# Mutations in a minibinder against a lipocalin-like protein

The binder covered a surface of β-strands, loops and short helices on a lipocalin-like domain-containing protein from Pseudomonadota. This surface offered exposed backbone, nonpolar patches and several charged side chains. All structures and outcomes were computed rather than measured, so every effect on binding is a prediction.

Target sequence: MGDLAVQASDLIGEWKLDDFIVHRENGEAFHWPGEQSGTLIYTASGYVSVAQNRQPLANPSPEDAQRVSNFYTGRWRLGEEAGVVYHTALQSNVPAVIGQTMRREVEKLPDGRLKLSGQGLKESVTLIWSRLG

Starting binder, 93 residues: GKLELRFASDDPDSEFAYQSLVVEFKNGEVTILMIAPSDGAIRAQLKNSSDLSKIRAFVVKDGVEKELTIDKKGIVTAKVKKGDVFALKLIKQ

Predicted starting complex, target first:
Amino acid sequence: MGDLAVQASDLIGEWKLDDFIVHRENGEAFHWPGEQSGTLIYTASGYVSVAQNRQPLANPSPEDAQRVSNFYTGRWRLGEEAGVVYHTALQSNVPAVIGQTMRREVEKLPDGRLKLSGQGLKESVTLIWSRLG
Amino acid sequence: GKLELRFASDDPDSEFAYQSLVVEFKNGEVTILMIAPSDGAIRAQLKNSSDLSKIRAFVVKDGVEKELTIDKKGIVTAKVKKGDVFALKLIKQ
């Protein structure tokens, strides 16, 4: 039996956001409207950087800015569980995550892209990333 | 130990509606500072906890601490107004 688990070498590098999919509680899968952009970087030394913008992003109030943007840097490590990566945010535009560890499910897709998923109480999100370069 | 928190917001477009945080108690406490993205409720499910009966939860706002009920599914609910600066505080026995 081969080991299909994601390894650190599968993550290290630079990635571009291809798709942002919300899986709503009612079974609806919905793509955020408009263009999205994002960069994900994993370094071999254990740093992660995420920057994402979602449309529409025009003159948000300070209270609304986190609805259309997600930025953080921090540390990453693979979990003991297969297909899990942890990101610990050190800097972020989302105050609640600073100093906290975010859990992501991670899967290599057959075409070489990464599927990262965040799981909330009612909804989940799936981000599809392709390698830059 | 470790505790997973899975969040929901009455605003499903907030980044917080899709978050799963892994928190560790320091000296029996976890505190998460939050800014309310909209009026309504912020909910957190306490998952992967070995014993919910040993955890007490509080919302802290404007220097006032109010205990929250942890329901049978491990969910706490804090009522908020858009822009509130508050903390979710968890205390382990």

Each variant was made from, and compared with, the best design up to that point, called the baseline.

## V22T

The V22T mutation was a predicted downgrade to binding. In a binder loop, Val22 had rested against target Tyr86 and shared a backbone hydrogen bond with Thr101. The variant docked differently, with Thr22 bonding to the backbone of target Ser92 and touching Pro95 and Ile98. Threonine resembles valine in shape, so its hydroxyl may have suited the aromatic neighbour less well than a methyl did. The starting design remained the baseline.

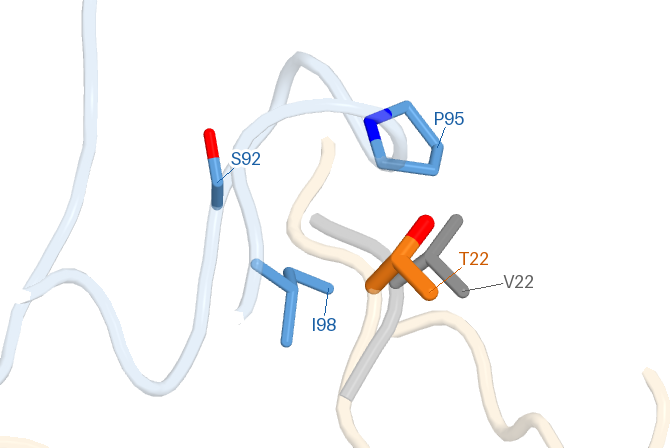
V22T in superposed binders near target Ser92, Pro95 and Ile98, with the old side chain gray, the new one orange and target residues blue. Each close-up shows one of several predicted models, with close polar atoms joined by dashes; only those that persist from model to model count as bonds in the text.

## Q19F and I35L

Following Q19F and I35L, the binder was predicted to bind far more weakly. Binder Gln19, on strand 2, had grazed target residues including Val97 and Arg104, while Ile35, on strand 3, had leaned on target Pro95. In a different pose, Phe19 met target Ala51 and Phe71, and Leu35 met target Thr39. The new ring may have favored another patch, but the two effects were not separated. Neither mutation was kept.

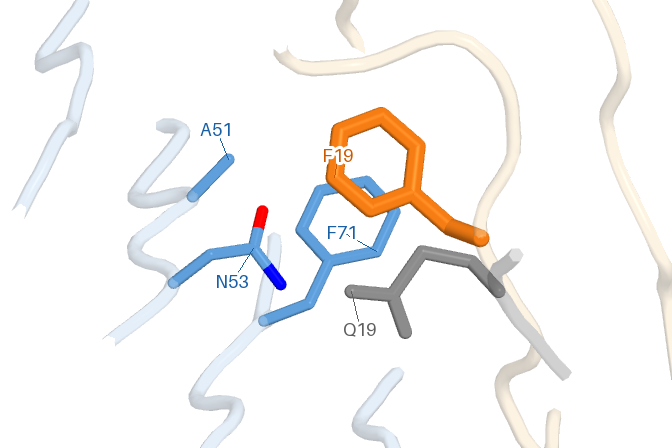
Q19F in superposed binders, with target Ala51, Asn53 and Phe71.

## E15F

Relative to the baseline, E15F lowered predicted affinity. The binder's loop residue Glu15 had formed a salt bridge with target Arg54 and a hydrogen bond with Asn70. A phenyl ring can make neither, and Phe15 lay against target Ala51 and Asn53 in a changed pose. The carboxylate probably helped position the loop, and Glu15 was retained.

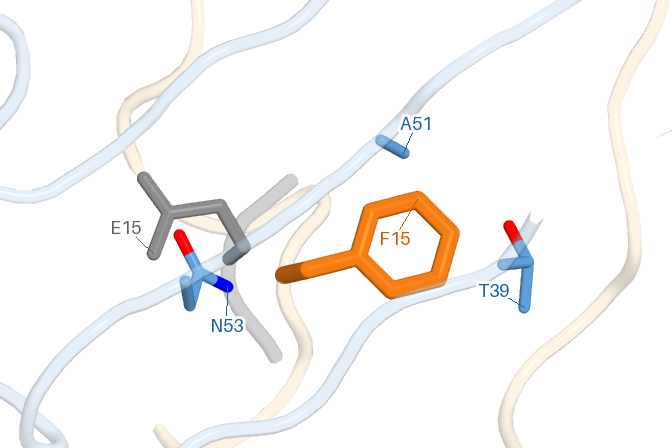
E15F in superposed binders, with target Thr39, Ala51 and Asn53.

## D10N, Y18F and T31S

Adding D10N, Y18F and T31S was predicted to make binding much weaker. The binder's loop residue Tyr18 had contacted target Ser124 and Val125. Binder Asp10 had no steady partner, and Thr31, on strand 3, only brushed target Gln100. The variant could not be placed reliably and was dropped. Loss of the tyrosine hydroxyl was a possible cause, though it was never tested alone.

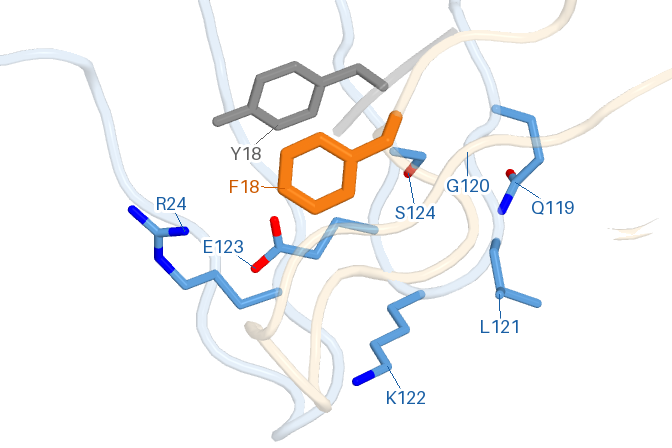
Y18F overlaid on the baseline pose, with target Arg24 and Gln119 through Ser124.

## A17N

The A17N mutation was a predicted upgrade to binding. In the binder loop, Ala17 had skimmed target Gly120 and Glu123, and Asn17 added only a light touch on Leu121. Elsewhere, binder Glu15 gained a backbone hydrogen bond with target Arg67, and binder Leu21 exchanged target Met102 for Val97. The benefit may have been indirect, since asparagine readily adopts turn conformations. This variant became the baseline.

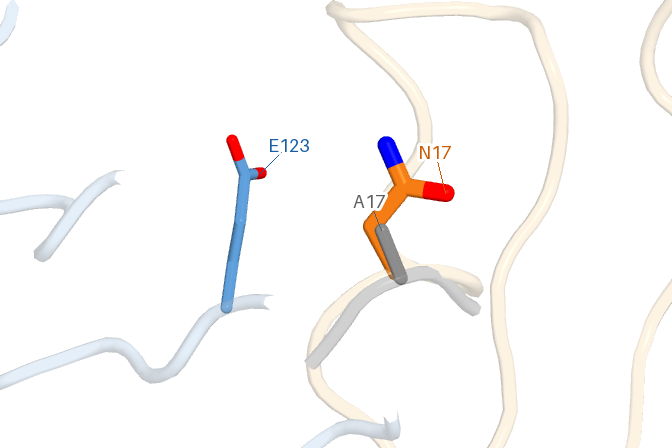
A17N beside target Glu123.

## A8S, D11Q and L21H

After A8S, D11Q and L21H, modelled binding was far weaker. Binder Ala8, on strand 1, had touched target Leu121 and Lys122, and the loop's Asp11 had paired with target Arg67. Binder Leu21, on strand 2, had sat against target Val97 and Gln100. No dependable pose emerged, so the lost charge and the added polarity both remained possible causes. The baseline was unchanged.

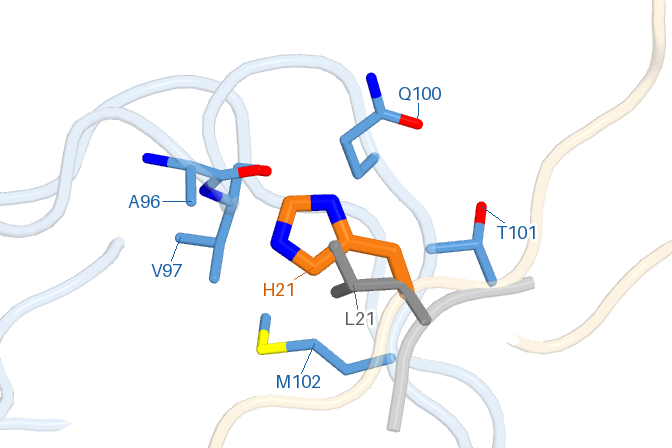
L21H overlaid on the baseline pose, with target Val97, Gln100 and Met102.

## I35F

Against the baseline, I35F sharply lowered computed affinity. Binder Ile35 had met target Pro95, whereas Phe35 met target Glu14, Thr39, Ile41 and Leu132. The binder's loop also lost contacts with target Trp32, Arg67 and Phe20. Both phenylalanine and the earlier leucine left Pro95, suggesting that isoleucine's β-branched shape mattered beyond its hydrophobicity. Ile35 stayed.

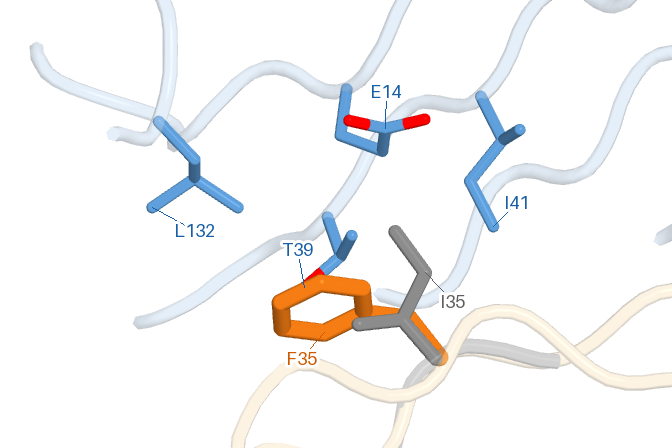
I35F in superposed binders, with target Glu14, Thr39, Ile41 and Leu132.

## E15F, N17A and Y18H

Introducing E15F, N17A and Y18H made predicted binding much weaker. Binder Glu15 had engaged target Gln52, Arg54, Arg67 and Asn70. Binder Tyr18 had nestled among target residues including Phe20, Val22 and Val125, with a backbone bond to Gln119. In the new pose, Phe15 lay against target Ala51 through Asn53 and Phe71, while binder Ala17 and His18 had no stable partners. The set repeated one unfavorable mutation and reversed a favorable one, leaving the role of Y18H unclear. It was discarded.

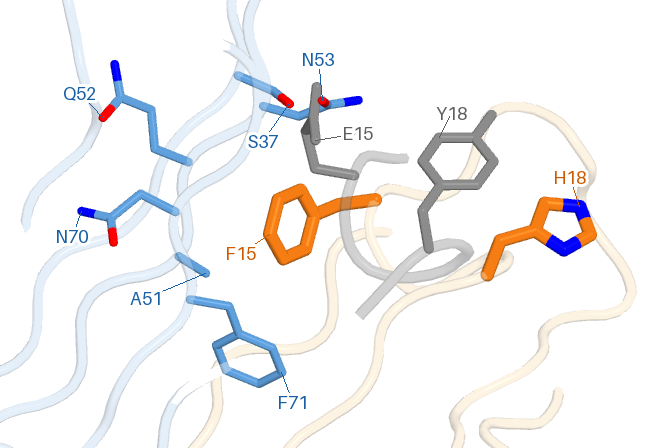
E15F and Y18H in superposed binders, with target Ala51, Gln52, Asn53 and Phe71.

## A8S and F16I

Together, A8S and F16I amounted to a predicted upgrade. Binder Ser8 kept alanine's contact with target Lys122 but not with Leu121. In the loop, Ile16 only grazed target Ala96, as Phe16 had. Binder Glu15, Gln19 and Leu21 gained contacts with target Val94, Val97 and Met102, respectively, although Glu15 lost its backbone bond to target Arg67. A smaller residue at position 16 may have let its neighbours settle closer. Both mutations entered the baseline.

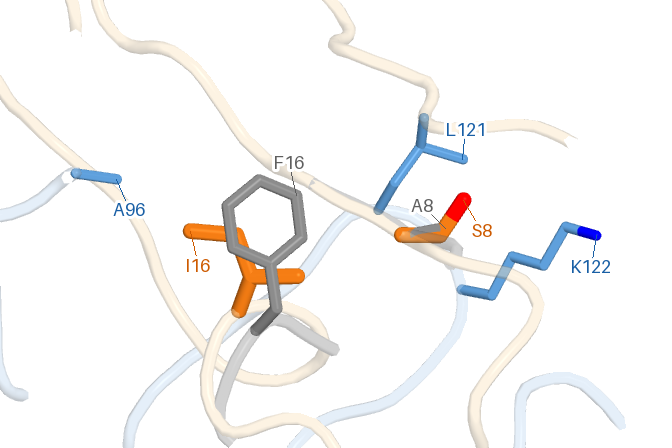
A8S and F16I with target Ala96, Leu121 and Lys122.

## E4R

Following E4R, the binder was expected to bind far more weakly. Binder Glu4, on strand 1, had lightly touched target Arg103, and the variant yielded no trustworthy pose. With binder Arg6 already near Arg103, replacing a negative charge with another positive one plausibly caused repulsion. Glu4 was retained.

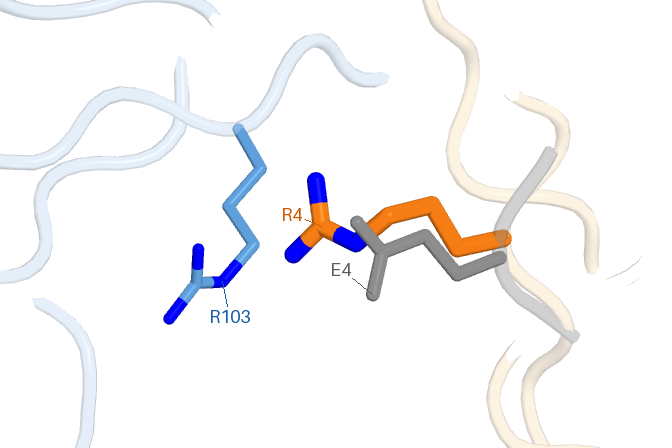
E4R overlaid on the baseline pose, with target Arg103.

## D11F, D13N and L21T

Compared with the baseline, D11F, D13N and L21T greatly lowered predicted affinity. Binder Asp13 had touched target Trp32 and Val68, and binder Leu21 had touched target Gln100 and Met102. Neither replacement held a contact, and position 11 had no steady one before or after. The pose shifted, costing binder Ser8 and Glu15 contacts too. Removing two loop charges or shortening the leucine could have been responsible. None of the mutations was kept.

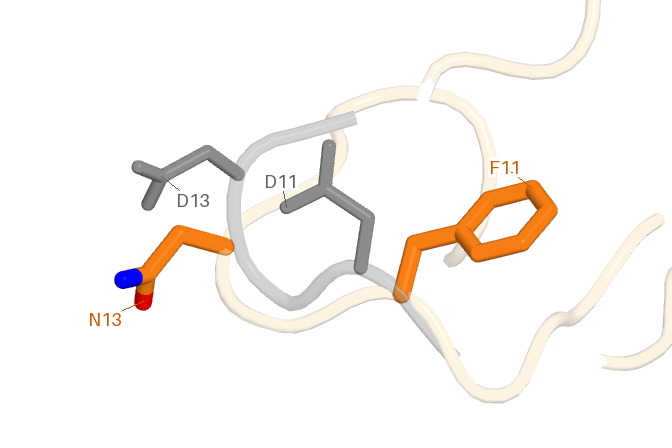
D11F and D13N in superposed binders.

## R6L and F7V

Adding R6L and F7V to strand 1 made modelled binding much weaker. Binder Arg6 had lain along target Gln119, Gly120 and Leu121, whereas Leu6 missed Gly120. Val7 lacked the backbone hydrogen bond that Phe7 had made to target Leu121, and binder Leu21 lost target Gln100 and Met102. Poorer seating of the strand apparently outweighed any relief of repulsion from target Arg103. The baseline stood.

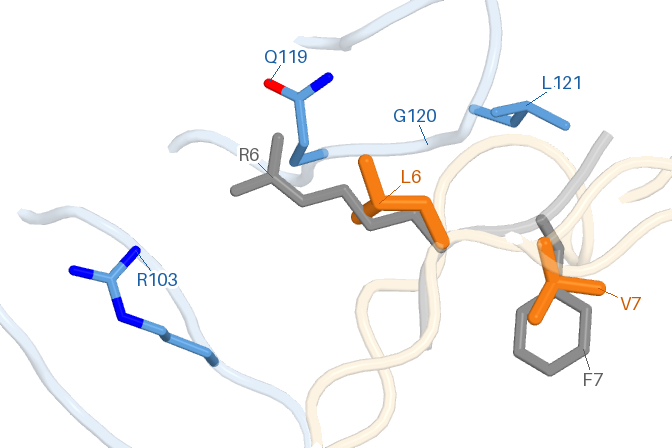
R6L and F7V with target Arg103, Gln119, Gly120 and Leu121.

## S8A

The S8A reversion was roughly neutral for predicted binding. Binder Ala8 regained target Leu121 alongside Lys122, and binder Glu4 formed a salt bridge with target Arg103, without evident net benefit. This pointed to F16I as the likely source of the earlier paired gain. The baseline kept Ser8.

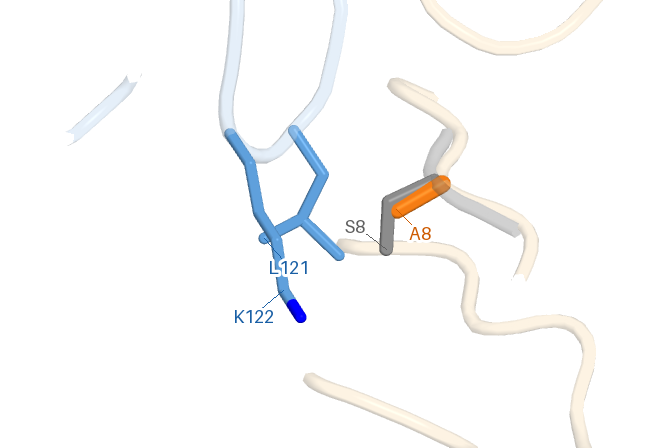
S8A with target Leu121 and Lys122.

## L21K and I75L

After L21K and I75L, the binder was predicted to bind more weakly. Lys21 hydrogen-bonded to target Gln100 but gave up leucine's contact with Met102. On strand 7, Leu75 touched target Leu121 as isoleucine had. Strand 3 gained contacts with target Ala96 and Gln100, while binder Arg6, Ser8 and Glu15 lost others. Reduced nonpolar contact at position 21 was a plausible cause, though it was not isolated. Both mutations were dropped.

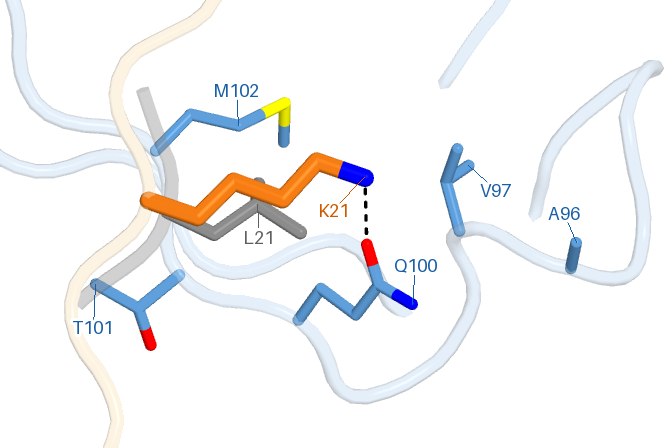
L21K with target Val97, Gln100 and Met102.

## E4Y, S20W and A44M

Relative to the baseline, E4Y, S20W and A44M steeply lowered computed affinity. Binder Ser20, on strand 2, had shared backbone hydrogen bonds with target Arg103 and Gln119. Binder Glu4 and Ala44 (strand 4) had brushed target Arg103 and Leu121, respectively. In a different pose, Tyr4 met target Pro62, Trp20 met Pro62 and Ala65, and binder Met44 had no steady partner. Tryptophan may have been too bulky for the close backbone pairing. The variant was set aside.

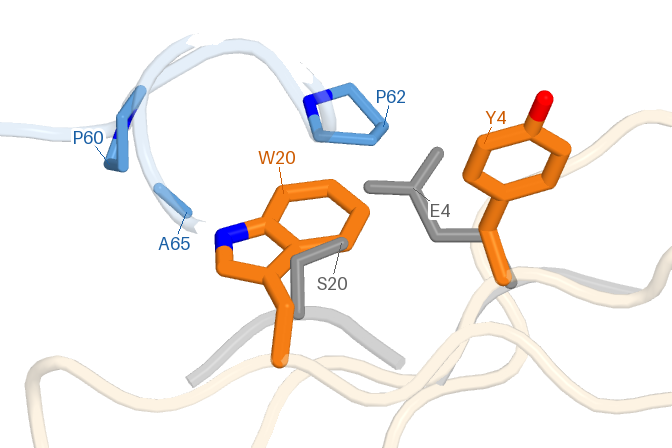
S20W and E4Y in superposed binders, with target Pro60, Pro62 and Ala65.

## V23P, L33N and S49V

Adding V23P, L33N and S49V was predicted to make binding tighter. On strand 3, Asn33 kept leucine's backbone bond to target Ala96 but lost its contact with Pro95. In the binder's loops, position 23 still only skimmed target Gln100, and position 49 still had no steady partner. Binder Val22 gained contact with target Thr101 and Thr31 gained a hydrogen bond to target Gln100, while Glu15 lost its bond to target Asn70. Proline may have stiffened the loop beside Val22, but no single mutation could be credited. All three were carried forward.

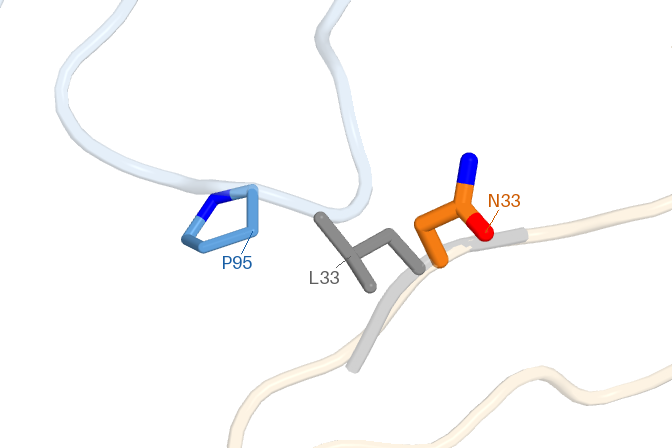
L33N beside target Pro95.

## The design with A8S, F16I, A17N, V23P, L33N and S49V

This last baseline was the best design overall, with a confidently modelled interface and far stronger predicted binding than the start.

Final binder: GKLELRFSSDDPDSEINYQSLVPEFKNGEVTINMIAPSDGAIRAQLKNVSDLSKIRAFVVKDGVEKELTIDKKGIVTAKVKKGDVFALKLIKQ

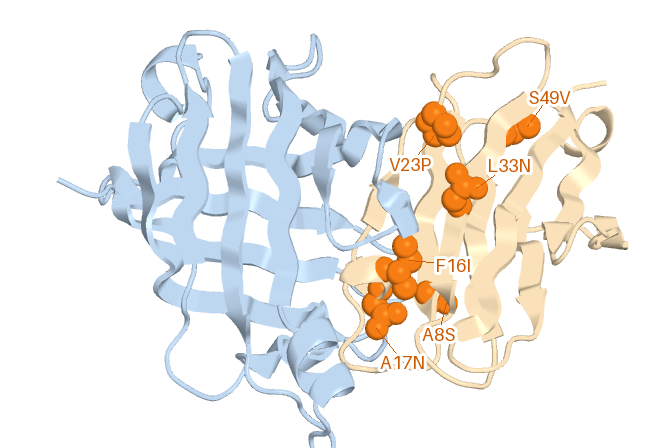
The whole final complex, with the target pale blue, the binder pale orange and side chains that differ from the start as orange spheres.

## What the target wants from a binder

The predictions favored preserving the backbone hydrogen bonds from binder Phe7, Tyr18, Ser20, Val22 and Asn33 to the target segments around Ala96, Thr101 to Arg103, and Gln119 to Leu121. Single mutations supported an acidic binder Glu15 facing target Arg54, a nonpolar Val22 against target Tyr86, and a β-branched Ile35 on target Pro95. Combined mutations suggested, less firmly, keeping the binder's long Arg6, aromatic Phe7 and Tyr18, acidic Asp11 and Asp13, small Ser20 and hydrophobic Leu21.

Predicted gains came largely at positions with little direct contact, notably binder Asn17 and probably Ile16, while position 8 accepted alanine or serine. The models disfavored extra positive charge near target Arg103, aromatic rings at binder positions 15 and 35, and possibly bulky side chains at positions 19 and 20.